The target is a DUF4440 domain-containing protein from Rhodobacterales: MTTEDTLWATEELFWTQGADSARAMTAKGAVFVFPYPVGILQGDRIWREDLVAQRWRSVEFSERCDSRERNIAVLAYRASALREGEPGYEAYCTSSYLNDDGTWLRIMHQQTPLTGSHPS

The starting design is a 65-residue minibinder: MSELEKVEKKIKYQIARVNVYGRMLAMLMKEGKSEKTLSEAHEKLVEAAMKLRELRREERELKAQ

Co-folded model of the target and the binder:
């Protein structure tokens, strides 16, 4: 099981697990960039209840790319995500992970929706 | 029981395991456990998720027959 395989599984869990699990694998100072109008969030603001109230039921990743330089890893992918009663959400995404002292933590995440997609 | 039914039962079981490990990790975080403890718990969650991914691939293959 490679580091990259582990991070890809961690990224899938990021979409489908509850906020507390996702937060445990995210650095305290992480920066997220969500589509307008949510925008740029850092730290504790990422985990506001109004932003994390509903989890994705499922996600599929395609067009995967990963790049690793020593203790930094970047995952880039196209996400196809579903929630009950909603049209599918499609976005190009990246997440960056930093390994400091043996633990990989997410330090950045961003989503760029495909035309017509809304994360509601 | 068909092969597909066996795989689907394993998927249901594995989804439950992923959810249990996810709640455990969340609980350990709220309790302020060490970074080492959280990392070890996360490894178990990842292992369960990877097994679930493998089973879903098997399911797709069986449905395509």
């Amino acid at each position: 099981m490679t580091t990259e395989d582990t991070l890809w599984a961690t990224e899938e869990l990021f979409w489908t697990q509850g906020a507390d699990s996702a937060r445990a694998m995210t650095a305290k100072g992480a920066v997220f960039v969500f589509p307008y109008p949510v925008g740029i969030l850092q730290g504790d603001r990422i985990w506001r209840e109004d932003l994390v109230a509903q989890r994705w039921r499922s996600v599929e990743f395609s067009e995967r790319c990963d790049s690793r330089e020593r203790n930094i890893a970047v995952l880039a992918y196209r996400a196809s995500a579903l929630r009950e009663g909603e049209p599918g959400y499609e976005a190009y995404c990246t997440s960056s992970y930093l390994n400091d002292d043996g633990t990989w933590l997410r330090i950045m995440h961003q989503q760029t929706p495909l035309t017509g997609s809304h994360p509601s | 029981m068909s092969e597909l039914e066996k795989v689907e039962k394993k998927i249901k079981y594995q989804i439950a395991r992923v959810n249990v490990y996810g709640r455990m990790l969340a609980m350990l975080m709220k309790e302020g456990k060490s970074e080492k403890t959280l990392s070890e718990a996360h490894e178990k969650l990842v292992e369960a998720a990877m097994k679930l991914r493998e089973l879903r691939r098997e399911e797709r293959e069986l449905k395509a027959q």

The site is mostly helical. The binder's first helix lies against target Asp20, Arg23, Ala24 and Met25. Its second runs past target Thr6, Thr10, Glu12 and Leu13, with a strand carrying Thr103 nearby. All structures and outcomes here come from computer prediction, and real binding may differ.

## Step 1: Leu25

Is L25Y worth making? Probably not, as binding is predicted to fall. Binder Leu25, in the first helix, rests against target Ala24 and Met25. With tyrosine, the complex cannot be modelled reliably, perhaps because the ring needs more room than this spot offers.

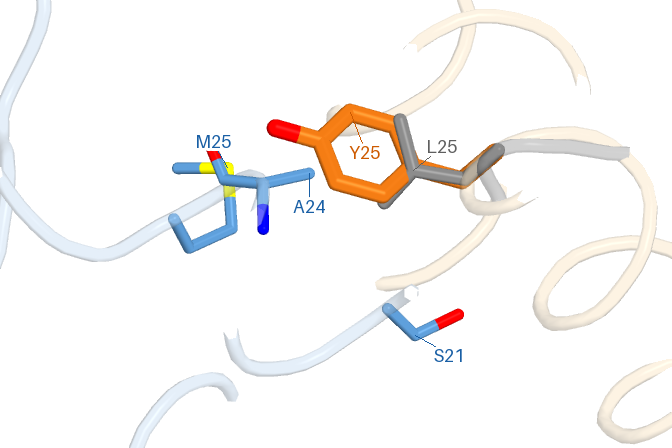
L25Y overlaid on the earlier pose by target Ser21, Ala24 and Met25, with the old side chain gray, the new one orange and target residues blue. Dashes in these pictures mark polar contacts in a single prediction; some don't hold up in repeat predictions, and the text doesn't count them.

## Step 2: Arg53

Does R53W weaken or strengthen the association? It is predicted to weaken it. Binder Arg53, in the second helix, forms a salt bridge with target Glu12 but also sits near the positive target Arg64. Tryptophan gives up both the attraction and the repulsion, and the binder's placement becomes uncertain.

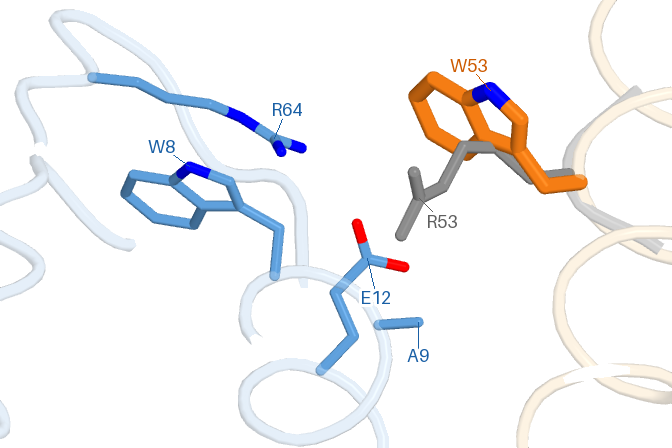
R53W overlaid on the earlier pose, beside target Trp8, Ala9, Glu12 and Arg64.

## Step 3: Ala49

Is A49T an improvement on the best design so far? No, it is a predicted setback. Binder Ala49 touches target Leu13 from the second helix. The variant has no dependable pose, but threonine's branched, partly polar side chain may fit poorly where a methyl group sufficed.

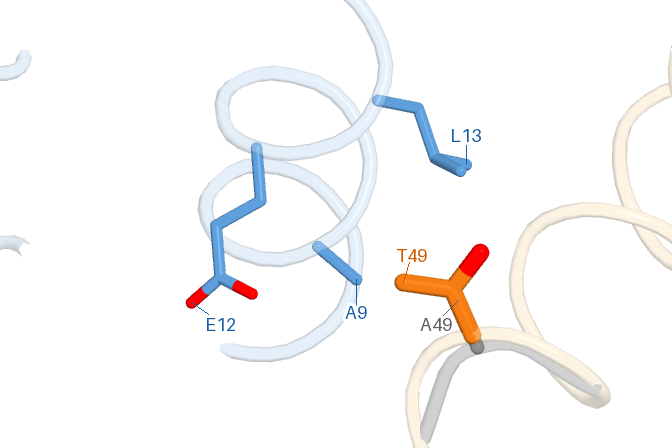
A49T overlaid on the earlier pose, beside target Ala9, Glu12 and Leu13.

## Step 4: Arg53

Does R53F improve recognition of the target? No, predicted recognition worsens. Phenylalanine cannot keep binder Arg53's salt bridge to target Glu12, and has no polar group to offer instead. As with tryptophan, no clear arrangement emerges.

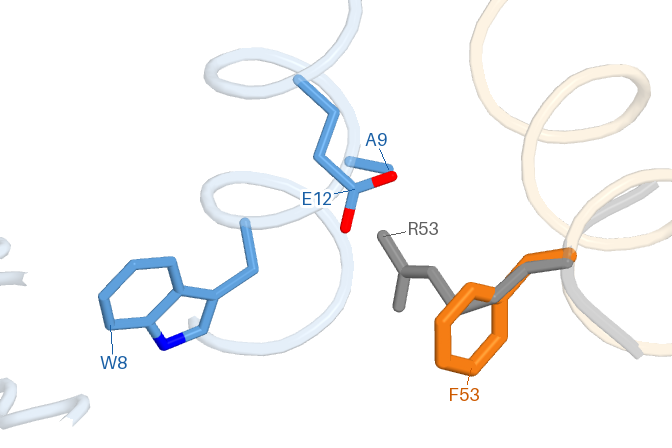
R53F overlaid on the earlier pose, beside target Trp8, Ala9 and Glu12.

## Step 5: Val46

Would you call V46H beneficial, detrimental or neutral? Detrimental, by the prediction. Binder Val46, in the second helix, sits against target Thr6. Histidine is larger and more polar and may crowd that contact, though the variant's structure is too uncertain to tell.

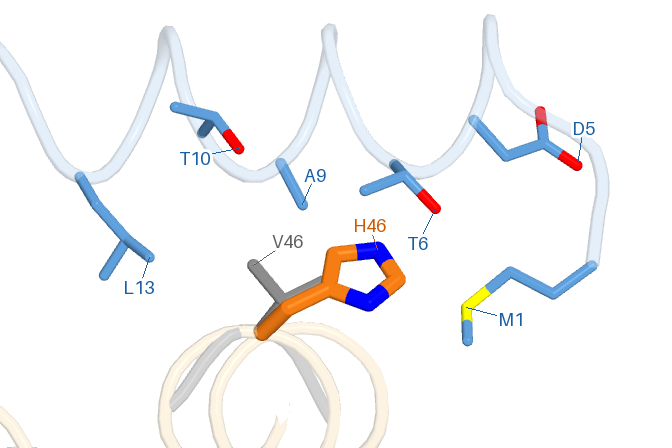
V46H overlaid on the earlier pose, among target Met1, Asp5, Thr6, Ala9, Thr10 and Leu13.

## Step 6: Arg53

Is binding preserved, improved or reduced after R53Y? It is expected to be roughly preserved. The salt bridge to target Glu12 goes, but the ring lies against target Trp8, Ala9 and Glu12, and tyrosine hydrogen-bonds to target Arg64. That bond may be what sets it apart from the other aromatics.

The pose also shifts. Binder Val18, His42 and Leu45 gain contacts with target Leu13, Thr103 and Met25, respectively. Meanwhile binder Met29 leaves target Arg23, binder Lys30 loses its salt bridge to target Asp20, and binder His42 its hydrogen bond to target Thr10. The trade appears even, and Arg53 stays.

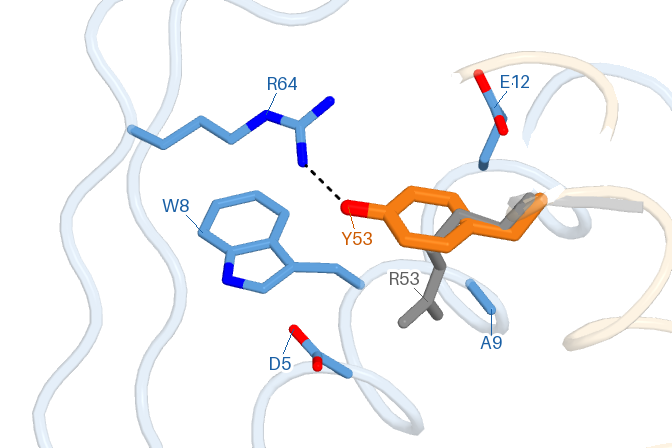
R53Y with the old binder overlaid on the new pose, near target Asp5, Trp8, Ala9, Glu12 and Arg64.

## Step 7: His42

Is H42F a change to adopt? Probably not, since weaker binding is expected. Binder His42, in the second helix, touches target Thr10 and Met25 and hydrogen-bonds to the threonine. Phenylalanine keeps a ring but cannot make that bond, which may be why the binder finds no convincing position.

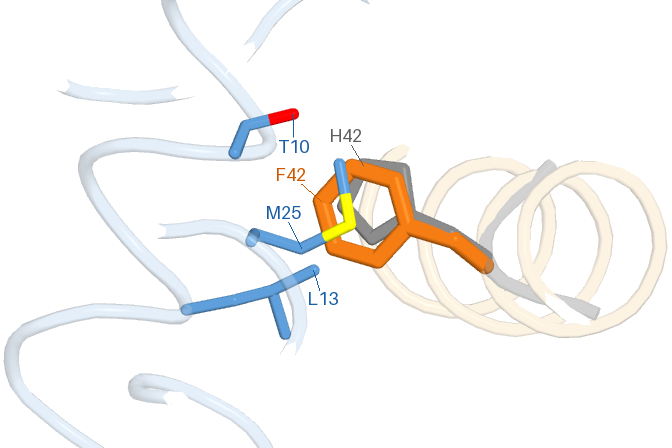
H42F overlaid on the earlier pose, beside target Thr10, Leu13 and Met25.

## Step 8: Met50

Does M50I loosen or tighten the binder's hold? It tightens it in the prediction. Binder Met50, in the second helix, meets target Met1 and Asp5. Isoleucine keeps both and adds target Ala9, so its compact, branched shape seems to suit this surface better. The variant becomes the best design so far.

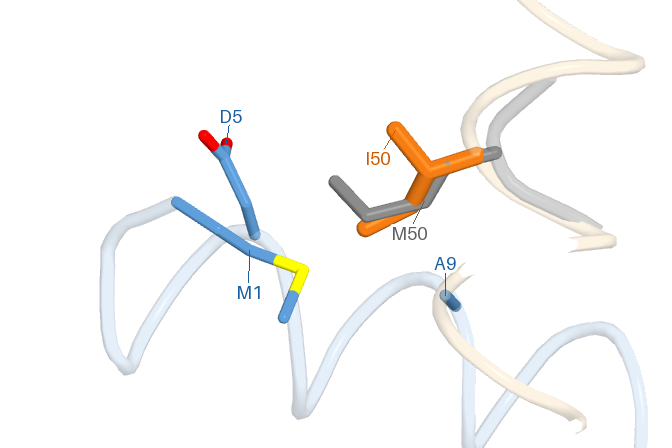
M50I with target Met1, Asp5 and Ala9.

## Step 9: Val46

Does V46A improve on the best design so far? No, it is predicted to be a large step backward. Binder Val46 now touches target Met1 as well as Thr6, and with alanine the complex has no trustworthy structure. Since histidine also fared poorly, the position probably needs enough nonpolar bulk to fill the space without crowding it.

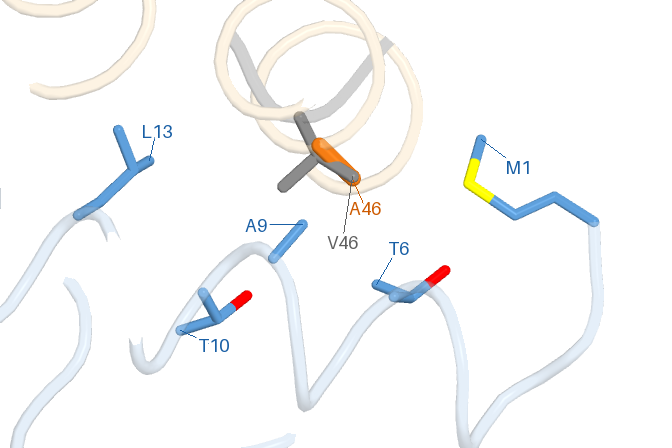
V46A among target Met1, Thr6, Ala9, Thr10 and Leu13.

## Step 10: Ser39

Does S39Q give better recognition of the target? Yes, recognition is predicted to improve. Binder Ser39, in the second helix, only grazes target Thr103. Glutamine settles against it, probably because a longer polar side chain can span the gap. The change joins M50I in the best design so far.

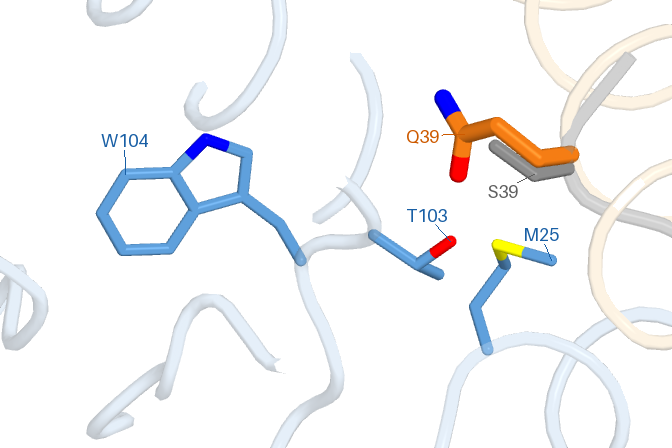
S39Q with target Met25, Thr103 and Trp104.

## Step 11: Met29

Which word fits M29Y: beneficial, detrimental or neutral? Beneficial, as modelled. Binder Met29, in the first helix, lies against target Arg23 and Ala24. Tyrosine keeps these, reaches target Asp20 and hydrogen-bonds to Arg23. A broad ring with a polar tip seems well matched to this partly charged patch, and the change is carried forward.

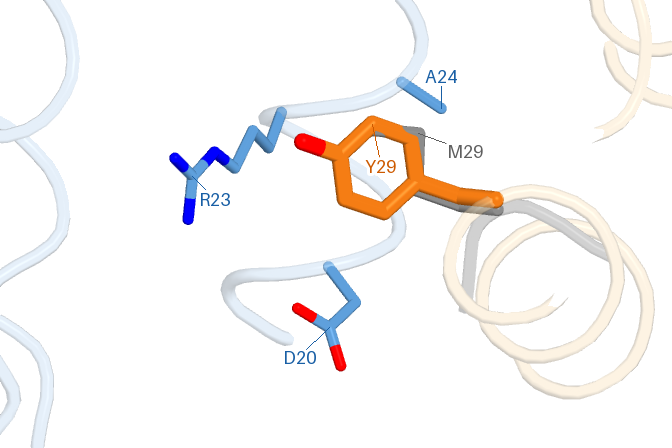
M29Y with target Asp20, Arg23 and Ala24.

## Step 12: Leu45

Does L45K preserve, improve or reduce binding? It sharply reduces predicted binding. Like binder Leu45 in the second helix, lysine touches target Leu13, but it brings a charge to a nonpolar neighbor. Binder Ala26, Tyr29 and Glu35 lose contact with target Ser21, Asp20 and Thr103, respectively. A regained salt bridge from binder Lys30 to target Asp20 apparently cannot compensate.

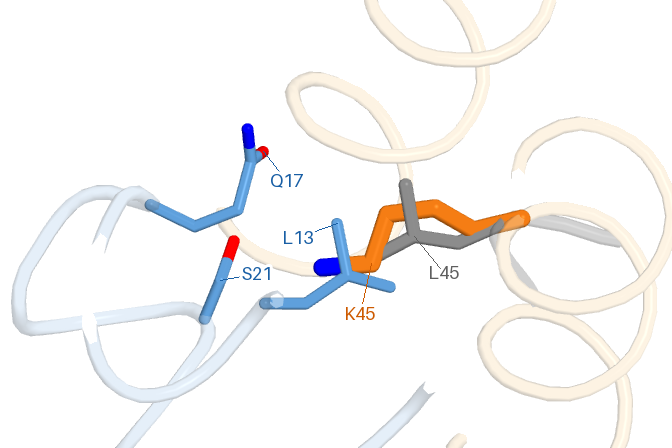
L45K with target Leu13, Gln17 and Ser21.

## Step 13: Leu45

Would L45W be worth it? Probably not, as a steep drop in binding is predicted. Tryptophan extends beyond target Leu13 to Gln17 and Ser21. Elsewhere, binder Asn19 gains a hydrogen bond to target Gln17, binder Leu25 trades target Ser21 for Met25, and binder Lys30 pairs with target Asp20.

However, binder Tyr29 loses its contact with target Asp20 and its hydrogen bond to target Arg23. The bulky ring may unseat the first helix despite the added contacts.

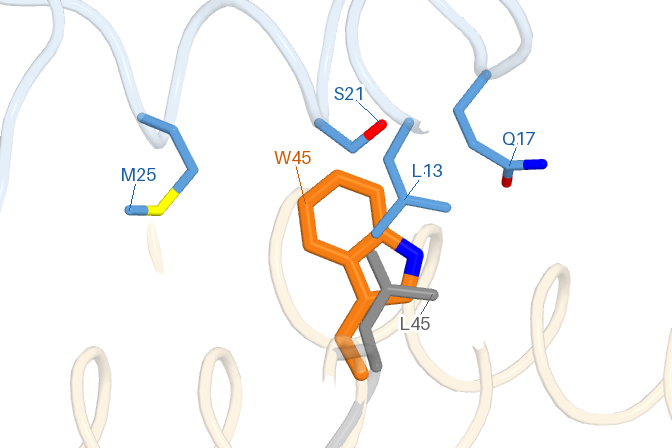
L45W with target Leu13, Gln17, Ser21 and Met25.

## Step 14: Tyr29

Does Y29K strengthen or weaken the association? It is expected to weaken it greatly. Binder Tyr29 covers target Asp20, Arg23 and Ala24, whereas the lysine variant cannot be placed with any certainty. Losing the ring and setting a positive charge beside Arg23 may outweigh any attraction to Asp20.

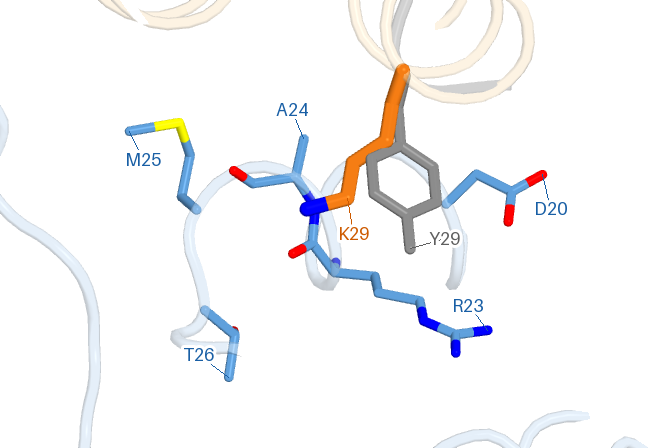
Y29K overlaid on the earlier pose, beside target Asp20, Arg23, Ala24, Met25 and Thr26.

## Step 15: Glu35

Is E35K better than the best design so far? No, predicted binding is on par. Binder Glu35, early in the second helix, touches target Thr103. Lysine instead forms a salt bridge with target Asp100 and a hydrogen bond to its backbone. Such bonds may add little at an edge where water competes, and Glu35 stays.

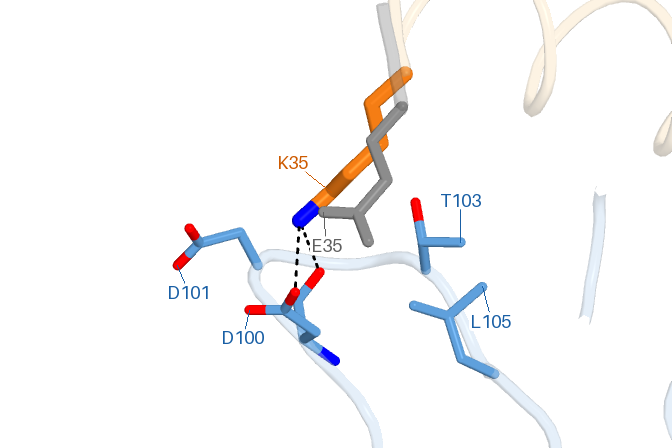
E35K with target Asp100, Asp101, Thr103 and Leu105.

## Step 16: Leu45

Does L45A improve recognition? No, predicted recognition is about the same. Alanine only brushes target Leu13, and binder Gln39 loses target Thr103. In exchange, binder Asn19 hydrogen-bonds to target Gln17 and binder Val46 reaches target Ala9. The position seems to tolerate shrinking far better than added bulk or positive charge. Leu45 is kept.

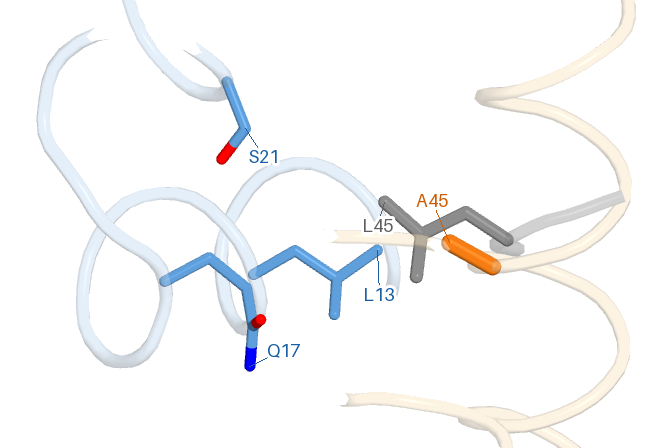
L45A with target Leu13, Gln17 and Ser21.

## What the predictions favor

The best design overall carries M50I, S39Q and M29Y: MSELEKVEKKIKYQIARVNVYGRMLAMLYKEGKSEKTLQEAHEKLVEAAIKLRELRREERELKAQ

Its interface is modelled with confidence, and its predicted binding is far better than the starting design's.

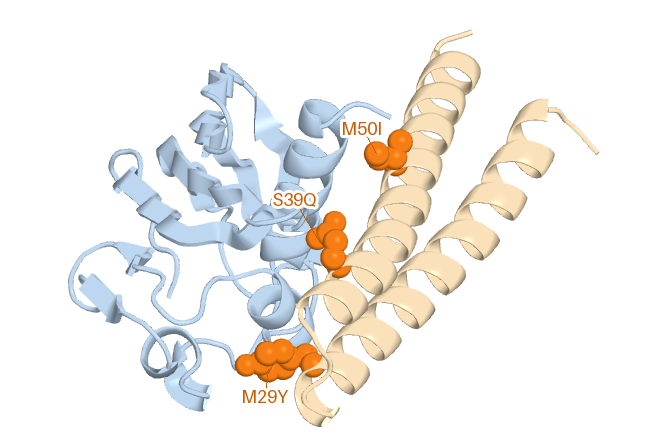
The final complex, with the target pale blue, the binder pale orange and the side chains changed by M29Y, S39Q and M50I as orange spheres.

On the binder's first helix, the predictions favor leucine at 25 against target Ser21 and Ala24, and tyrosine at 29 to cover target Asp20 and hydrogen-bond to target Arg23. On the second, they favor glutamine at 39 to reach target Thr103, and histidine at 42 to hydrogen-bond to target Thr10. Compact nonpolar side chains complete that face: Val46 and Ile50 near the target's N-terminus, and Ala49 and Leu45 against target Leu13.

There is some latitude in the binder, with lysine at 35, alanine at 45 and tyrosine at 53 each predicted to be roughly neutral. The predictions argue against large rings at 25 and 45, lysine at 29 and 45, phenylalanine at 42, histidine or alanine at 46, threonine at 49, and phenylalanine or tryptophan at 53. Overall, they favor a close fit along the target's helices, with polar groups placed where they can find a partner.